# Reading the interface between a minibinder and a polyketide cyclase/dehydrase

The starting design is a helical, 93-residue minibinder set against a polyketide cyclase/dehydrase from Thermomonosporaceae.

Target: MSRVAVSAQAVSTASAERLFAVLTDWPRHGEWMPFTRAEGGQGVGAELRGWTGIGPVGFLDTMVITEWTPGRRVAVRHTGRLVRGEAYFETAPLPAGGTVVWAERLELPLGPLGRAGWLLIGPLVRALMRLGLRRLARLAERDEGAAPPGRAR

Starting design: SNLTYDEIFELLMNGEISAEEFVDLTLEKMFGDIDDDEDDDYDDDDEYKLFQYDKVVMGALLLLFAKIVEASKGNEEVQNAAFVAIFPAMPTI

Predicted complex (target, then binder):
Amino acid sequence: MSRVAVSAQAVSTASAERLFAVLTDWPRHGEWMPFTRAEGGQGVGAELRGWTGIGPVGFLDTMVITEWTPGRRVAVRHTGRLVRGEAYFETAPLPAGGTVVWAERLELPLGPLGRAGWLLIGPLVRALMRLGLRRLARLAERDEGAAPPGRAR
Amino acid sequence: SNLTYDEIFELLMNGEISAEEFVDLTLEKMFGDIDDDEDDDYDDDDEYKLFQYDKVVMGALLLLFAKIVEASKGNEEVQNAAFVAIFPAMPTI
């Protein structure tokens, strides 16, 4: 089974805790990651269901949470047919805000063909992750300016 | 004020917009929403170029997808196969 790794990160004026609260508010996932919807629980063992698509077309990404450190880190295992592997988000404080890292270790489905496809598709996956994290950062910053001081959900 | 991605796709499916218009509207929604300051253009020229590169690549792939959708209206299986082929291994989370 071949695996590939991809990651992206962003900085924000929002706190690490705010970034984590927004990223783990699964129903809001589509506000920052294009073409997505998500739902699920929180804490180790909770199930997540994600969908990447547009209109009636797309694919399901099912997951189980394998690590959960409130305000800092969530890790998942992808359990579906098309998307398999492991991922995590991790936030960390900065003197004036926070950072968020998103990392994926994906299992490729087609052996040598999967590796060849990754050479073409991998840069796109990273670009979308980068775009998503920038949108997450801006969303968290807007929440901080508009919402009362709040807690992660 | 803003159409959702699904609404933009519906306009393409109904023939109300072209593939090129679909790409323009979709890219505006994807990249336009992160501009919340009047002067939030990048100071780092390399970062600005990388961001513009991401837009060009995404636009090309969206155009390919939209052209397949135009050619295959009424066939969701073909459209779904195209989406999965163009955007494979994209994790939701």
């Amino acid at each position: 089974m071949s695996r590939v790794a991809v990651s992206a990160q962003a900085v924000s004026t929002a706190s690490a805790e705010r970034l984590f609260a927004v990223l783990t508010d699964w129903p809001r996932h589509g506000e920052w990651m294009p073409f997505t919807r998500a739902e699920g629980g929180q804490g180790v063992g909770a199930e997540l269901r994600g969908w990447t698509g547009i209109g009636p077309v797309g694919f399901l990404d099912t997951m189980v949470i394998t690590e959960w450190t409130p305000g800092r880190r969530v890790a998942v295992r992808h359990t579906g047919r098309l998307v398999r592997g492991e991922a995590y988000f991790e936030t960390a404080p900065l003197p004036a805000g926070g950072t968020v890292v998103w990392a994926e270790r994906l299992e490729l489905p087609l052996g040598p063909l999967g590796r060849a496809g990754w050479l073409l598709i991998g840069p796109l996956v990273r670009a979308l992750m980068r775009l998503g994290l920038r949108r997450l950062a801006r969303l968290a910053e807007r929440d901080e300016g508009a919402a009362p001081p709040g807690r992660a959900r | 004020s803003n159409l959702t991605y699904d609404e933009i796709f519906e306009l393409l499916m109904n023939g109300e917009i072209s593939a090129e218009e679909f790409v323009d509207l979709t890219l505006e929604k994807m990249f336009g929403d992160i501009d919340d300051d009047e002067d939030d253009d990048y100071d780092d020229d390399d970062e600005y170029k990388l961001f513009q590169y991401d837009k060009v690549v995404m636009g090309a792939l969206l155009l390919l997808f939209a052209k397949i959708v135009e050619a295959s209206k009424g066939n969701e299986e073909v459209q779904n196969a195209a989406f999965v082929a163009i955007f494979p291994a994209m994790p939701t989370i």

All structures and changes in binding described here are computed predictions, not measurements. Residues belong to the binder unless marked as the target's.

The binder's helices cover target Phe35, Ile54 and Leu124, while its acidic side chains pair with target Arg130, Arg134 and Arg135. Its tail reaches the target's strands, where Ile93 rests against target Met63.

## Thr92Val

Thr92, in the tail, hydrogen-bonds to target Thr52. What happens when a methyl replaces its hydroxyl?

The modelled interface improves, and the change is kept. Val92 loses that bond but retains a backbone hydrogen bond to target His29 and now packs against it too, which may outweigh the loss.

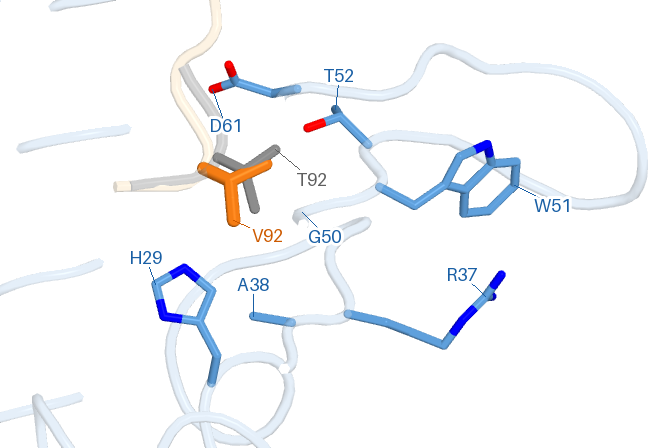
Thr92Val near target His29, Gly50 and Thr52, with the old side chain gray, the new orange and target residues blue. Only one of the repeated predictions is pictured each time, with dashes for its possible hydrogen bonds; the text follows the consensus of the predictions, so the two can differ.

## Thr4Ser + Ile34Asp + Phe51Tyr

Thr4 has no lasting contact, Ile34 lies against target Arg134 and Arg135, and Phe51 against target Arg134. How do more polar replacements fare?

The design ranks worse than the best so far. Asp34 forms no steady salt bridge, Tyr51 only grazes the arginine, and Ser4 stays free. Lost packing is the likely cost.

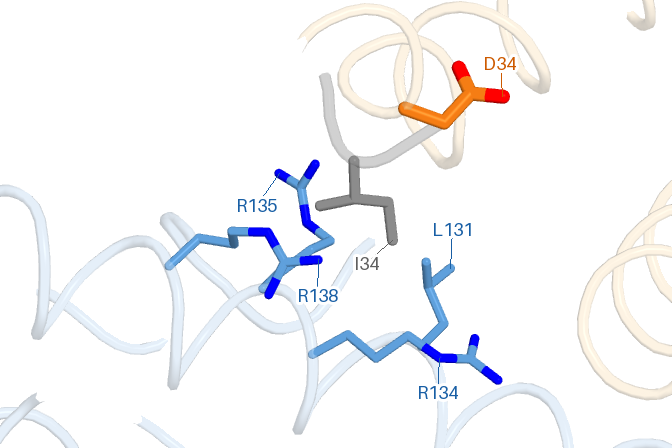
Ile34Asp near target Arg134 and Arg135.

## Asp6Pro + Phe51Asp + Phe65Ile

Asp6 hydrogen-bonds to the backbone of target Gly55, while Phe51 and Phe65 touch target Arg134 and Ile54, respectively. What follows from replacing all three?

The combination is predicted to be harmful. Asp51 gains a salt bridge to target Arg134, apparently too little to offset the hydrogen bond lost with Pro6 and the packing lost with Ile65.

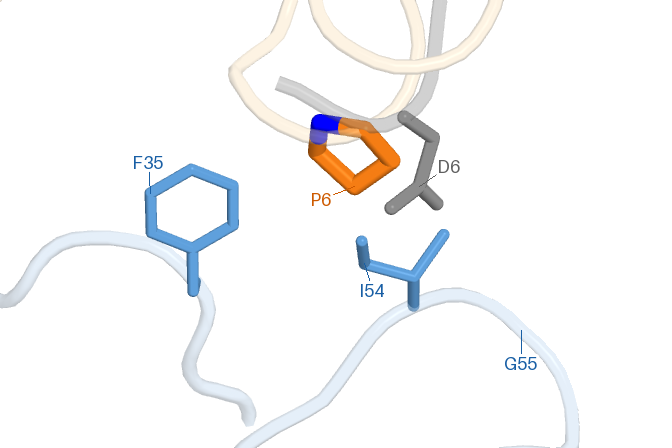
Asp6Pro beside target Phe35, Ile54 and Gly55.

## Asn80Gln

Asn80, in helix 4, touches target Val57 and hydrogen-bonds to the backbone of target Gly58. Does a longer amide matter?

The ranking hardly moves, probably because glutamine makes both contacts too. Asn80 stays.

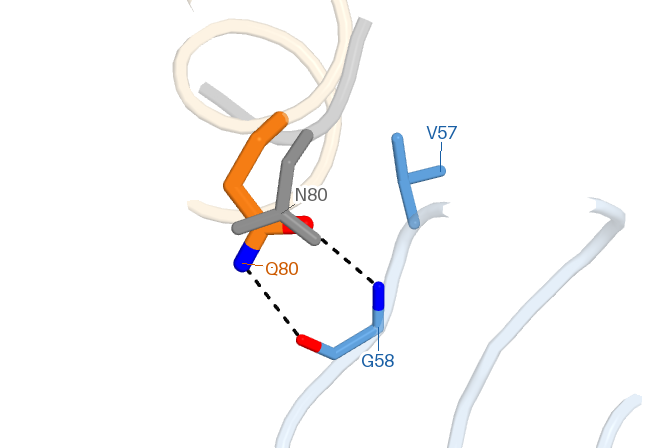
Asn80Gln beside target Val57 and Gly58.

## Tyr53Leu + Phe87Val + Ala89Ile

Tyr53 brushes target Pro123, Phe87 contacts target Phe35, Leu124 and Leu128, and Ala89 meets target Trp118. What do branched aliphatic replacements do?

This design is expected to be a far weaker binder, and its pose shifts. Leu53 is unengaged, Val87 moves to target Phe59, and Ile89 meets target Ile121 and Leu124. Losing the Phe87 ring may contribute, though that change is not isolated.

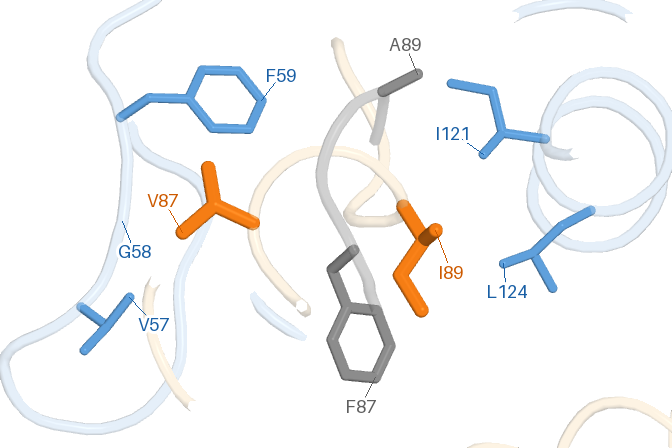
Phe87Val + Ala89Ile near target Phe59, Ile121 and Leu124, with the old binder overlaid on the new pose.

## Phe51Ser + Phe87Tyr + Val92Glu

Phe51 touches target Arg134, Phe87 its hydrophobic patch, and Val92 target His29, Thr36 and Gly50. What if each gains a polar group?

The modelled interface deteriorates sharply. The binder shifts, and none of the new residues holds a steady contact. The cost of burying polar groups, especially a charge, is a plausible cause.

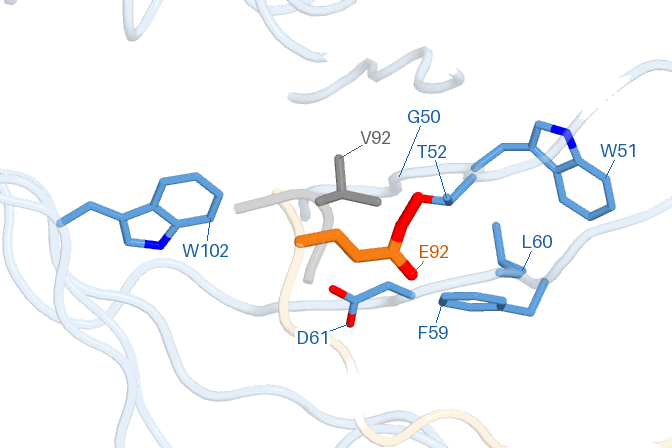
Val92Glu near target Gly50, Thr52 and Asp61.

## Asp41Glu

Asp41 sits in a loop with no regular target partner. Does lengthening it register?

The change is predicted to be harmless and is not kept. Glu41 likewise finds no partner.

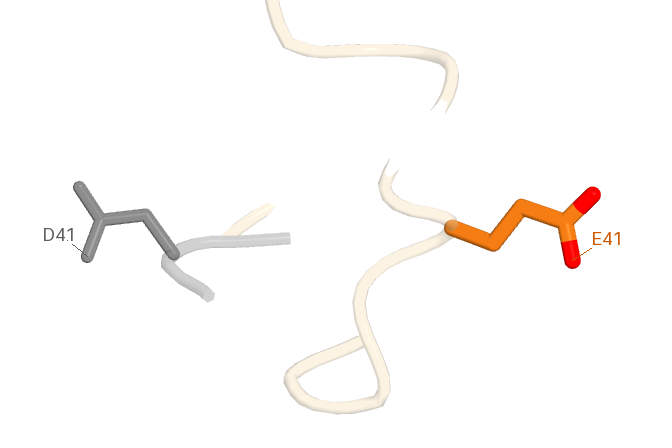
Asp41Glu in overlaid binders, with no target residue close enough to draw.

## Pro91Lys

Pro91 rests on target Trp102 and Glu104. How does a flexible, positive side chain compare?

It ranks about the same, so proline stays. Lys91 packs against target Phe59 and Val83 instead, perhaps an even trade.

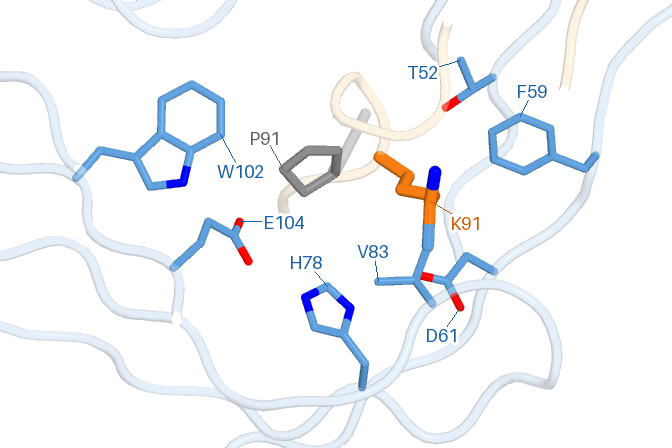
Pro91Lys among target Phe59, Val83, Trp102 and Glu104.

## Met90Ile

Met90 spans target Phe35, Thr52 and Leu128. What does isoleucine do there?

The design ranks far worse. Of those partners, Ile90 keeps only target Leu128, and Met58 also loses packing. Branching next to the backbone may restrict the tail's fit.

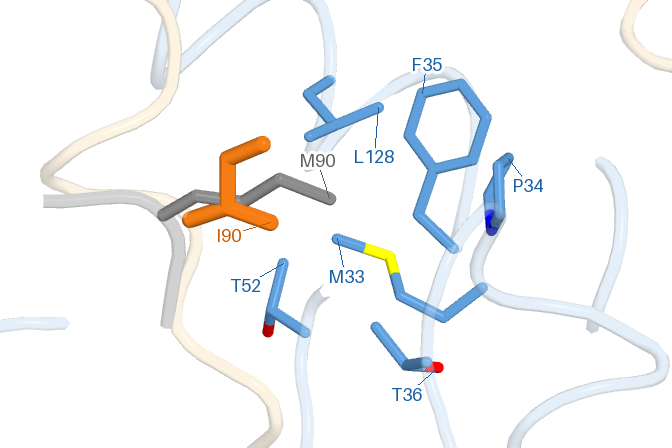
Met90Ile near target Phe35, Thr52 and Leu128.

## Asp54Ala

Asp54, in helix 3, touches target Ala127 and forms a salt bridge with target Arg130. What comes of trimming it to alanine?

The change is predicted to be helpful and joins Val92 in the best design so far. Ala54 only skims target Leu124 and Ala127, while Glu47 takes up the bridge to target Arg130. This may remove a charge from nonpolar surroundings without leaving the arginine unpaired.

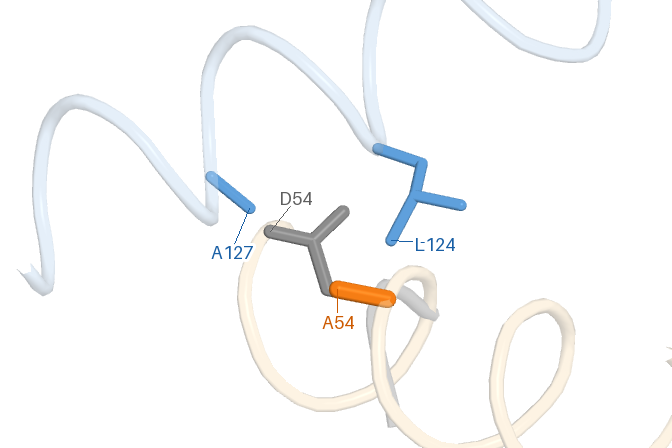
Asp54Ala beside target Leu124 and Ala127, with the binders overlaid.

## Asp40Tyr

Asp40 is another loop residue without steady contact. Does an aromatic ring make a difference?

The ranking is essentially unchanged, presumably because Tyr40 does not engage the target either. Asp40 remains.

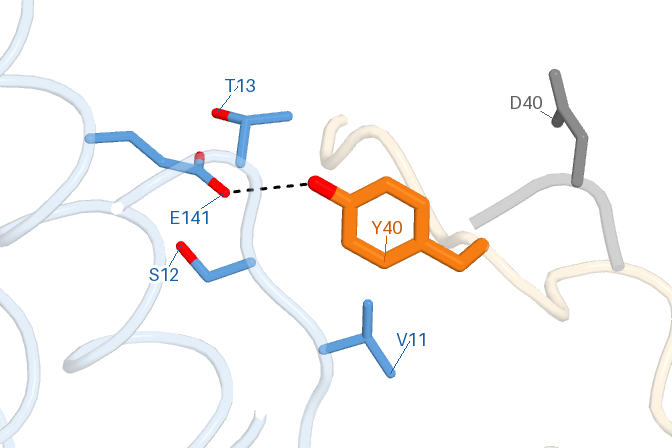
Asp40Tyr in overlaid binders, with target Val11, Ser12, Thr13 and Glu141.

## Asp33Asn

Asp33, in helix 2, forms a salt bridge with target Arg135. What if its charge is removed?

This is predicted to be harmless, though it is not carried forward. Asn33 has only faint contact with the arginine, suggesting that the bridge adds little.

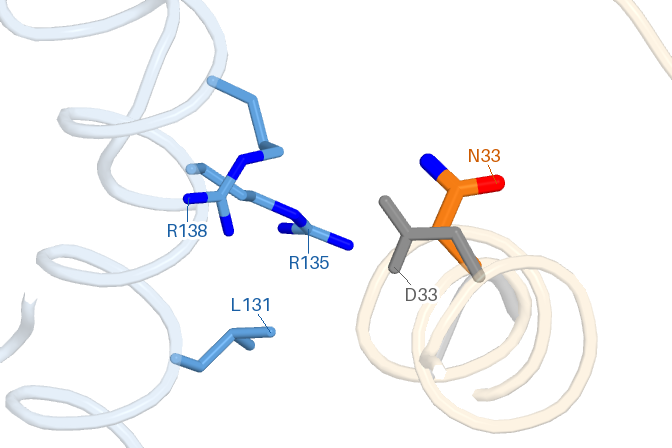
Asp33Asn near target Arg135 and Arg138.

## Asp33Glu + Ile68Leu + Glu76Leu

Asp33 pairs with target Arg135, Ile68 has no steady partner, and Glu76 leans on target Pro56. How do these replacements fare together?

The design ranks level with the best so far and is set aside. Glu33 keeps the bridge, Leu68 stays free and Leu76 still meets the proline, a contact that seems not to need charge.

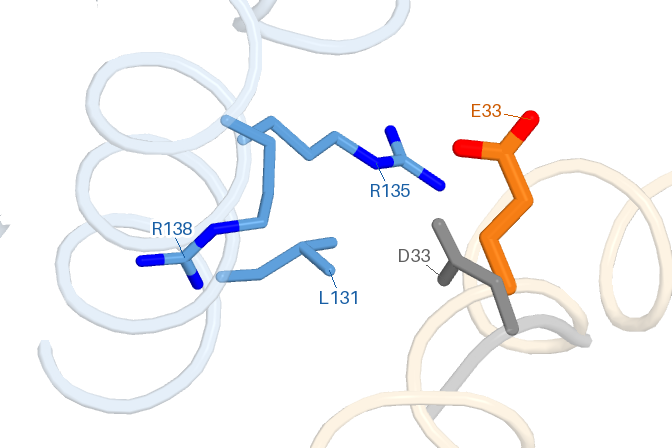
Asp33Glu near target Leu131, Arg135 and Arg138.

## Gln79Ala

Gln79 lightly brushes target Val57. What does shortening it do?

The modelled interface holds steady, and the change is not kept here. Ala79 is similarly peripheral. Asn80 loses its hydrogen bond to target Gly58, apparently at little net cost.

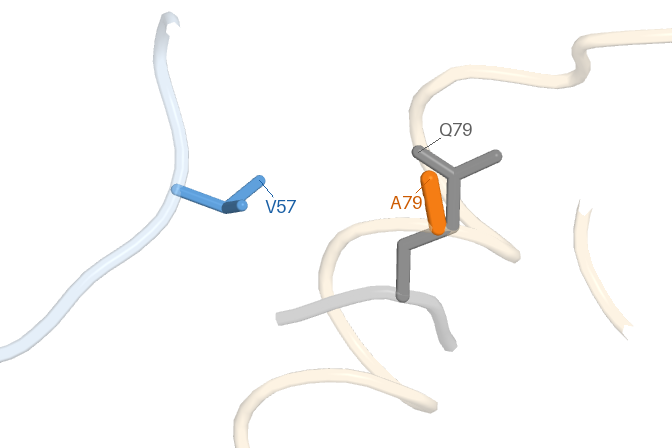
Gln79Ala beside target Val57.

## Phe51Tyr + Glu76Leu + Pro88Gly

Phe51 now lies across target Ala127, Arg130 and Leu131, Glu76 touches target Pro56, and Pro88 target Ile121. What is the joint effect of changing them?

The design ranks about the same and is not adopted. Tyr51 retains only target Ala127, Leu76 keeps target Pro56, and Gly88 drifts toward target Phe59, Leu82 and Val83. New packing by Pro91 and Ile93 may offset the losses.

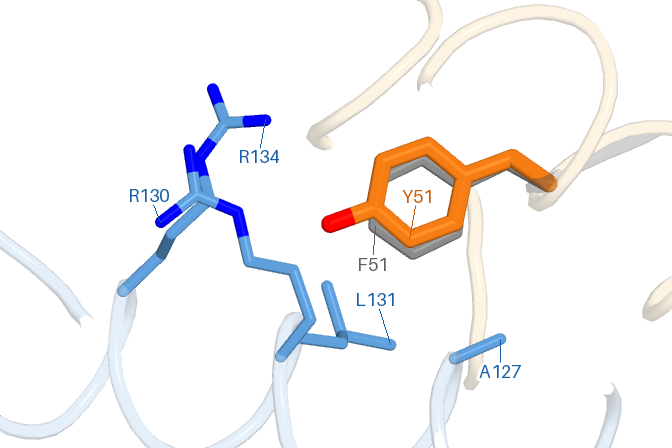
Phe51Tyr near target Ala127, Arg130 and Leu131.

## Met90Leu

In the best design so far, Met90 contacts target Val125 and Leu128. How does leucine compare?

It is predicted to be harmless despite looser contacts, and methionine stays. Leucine branches farther from the backbone than isoleucine, which may explain the contrast, although the parent designs also differ.

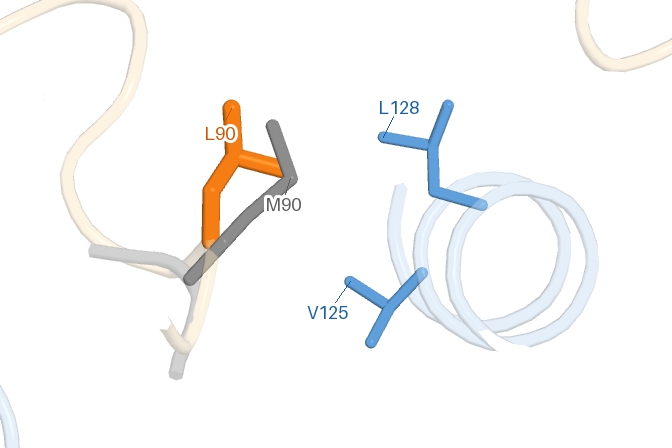
Met90Leu beside target Val125 and Leu128.

## Gln79Ala + Ala89Phe + Val92Thr

Gln79 grazes target Val57, Ala89 now touches target Phe59, Leu82 and Val83, and Val92 meets target His29, Thr36, Gly50 and Asp61. What happens when the first shrinks, the second grows and the third reverts?

The result is expected to be a stronger binder, and all three changes are kept. Phe89 settles on target Ile121, Leu124 and Val125, while Thr92 regains its hydrogen bond to target Thr52. An aromatic ring plausibly suits that hydrophobic helix face, but no design isolates its contribution.

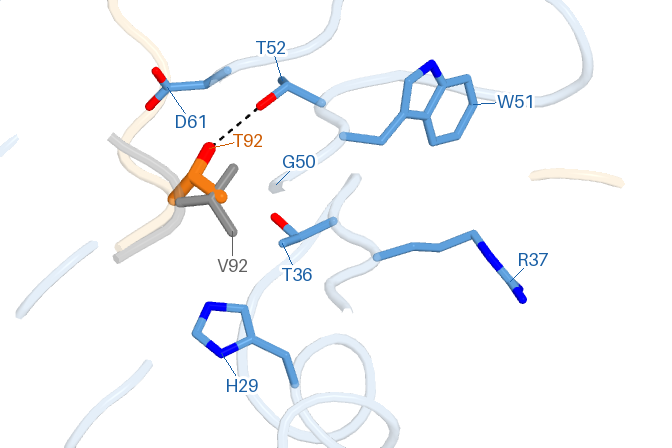
Val92Thr near target His29, Gly50 and Thr52.

## Leu50Ile + Glu76Trp + Thr92Trp

Leu50 covers target Pro123, Arg126 and Ala127, Glu76 touches target Pro56, and Thr92 fits by target His29, Gly50 and Thr52. What do an isomer and two large rings bring?

The modelled interface deteriorates. Trp76 adds target Val57, and Trp92 reaches target Met33, Pro34 and Leu128, but Ile50 keeps only target Ala127. Tyr5 and Phe22 also lose target Ile54, so the added bulk may unseat the helices.

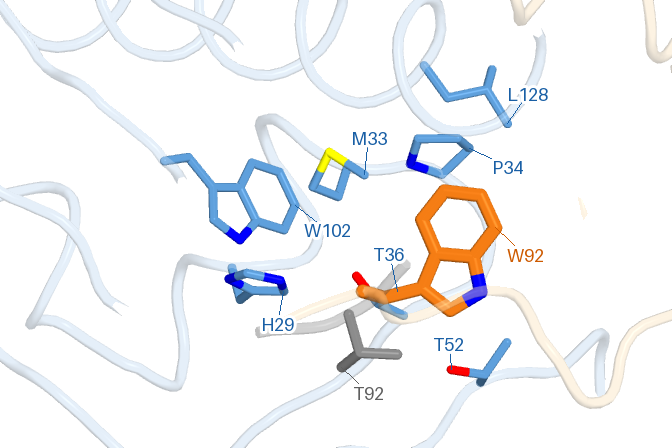
Thr92Trp among target His29, Met33, Pro34 and Leu128.

## The resulting design and the target's preferences

The best design overall carries Asp54Ala + Gln79Ala + Ala89Phe, with position 92 back at threonine. It ranks far better than the start, and its interface is predicted with confidence.

Final design: SNLTYDEIFELLMNGEISAEEFVDLTLEKMFGDIDDDEDDDYDDDDEYKLFQYAKVVMGALLLLFAKIVEASKGNEEVANAAFVAIFPFMPTI

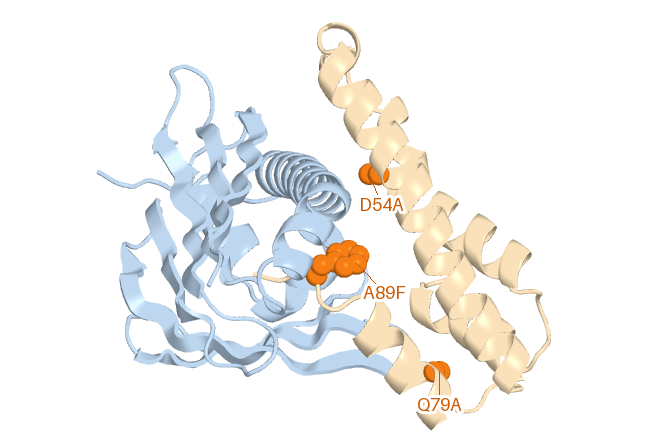
The final complex, with the target pale blue, the binder pale orange and side chains differing from the start as orange spheres.

The predictions favor broad hydrophobic coverage. Tyr5, Phe9, Phe22, Phe65 and Phe83 surround target Ile54, while Leu50, Phe51, Met58 and Phe89 line the helical surface around target Leu124 and Ala127. Alanine is favored over aspartate at position 54, with Glu47 supplying the charge for target Arg130 and Arg134.

In the tail, they favor methionine or leucine at position 90 and a compact valine or threonine at 92, beside the hydrophobic Ile93. Positions 33, 40, 41, 79, 80 and 91 tolerate the replacements tried.

The clearest single change to avoid is Met90Ile. Evidence from combined changes also argues, less directly, against glutamate or tryptophan at 92, proline at 6, and giving up the hydrophobic packing of Ile34, Phe65 or Phe87.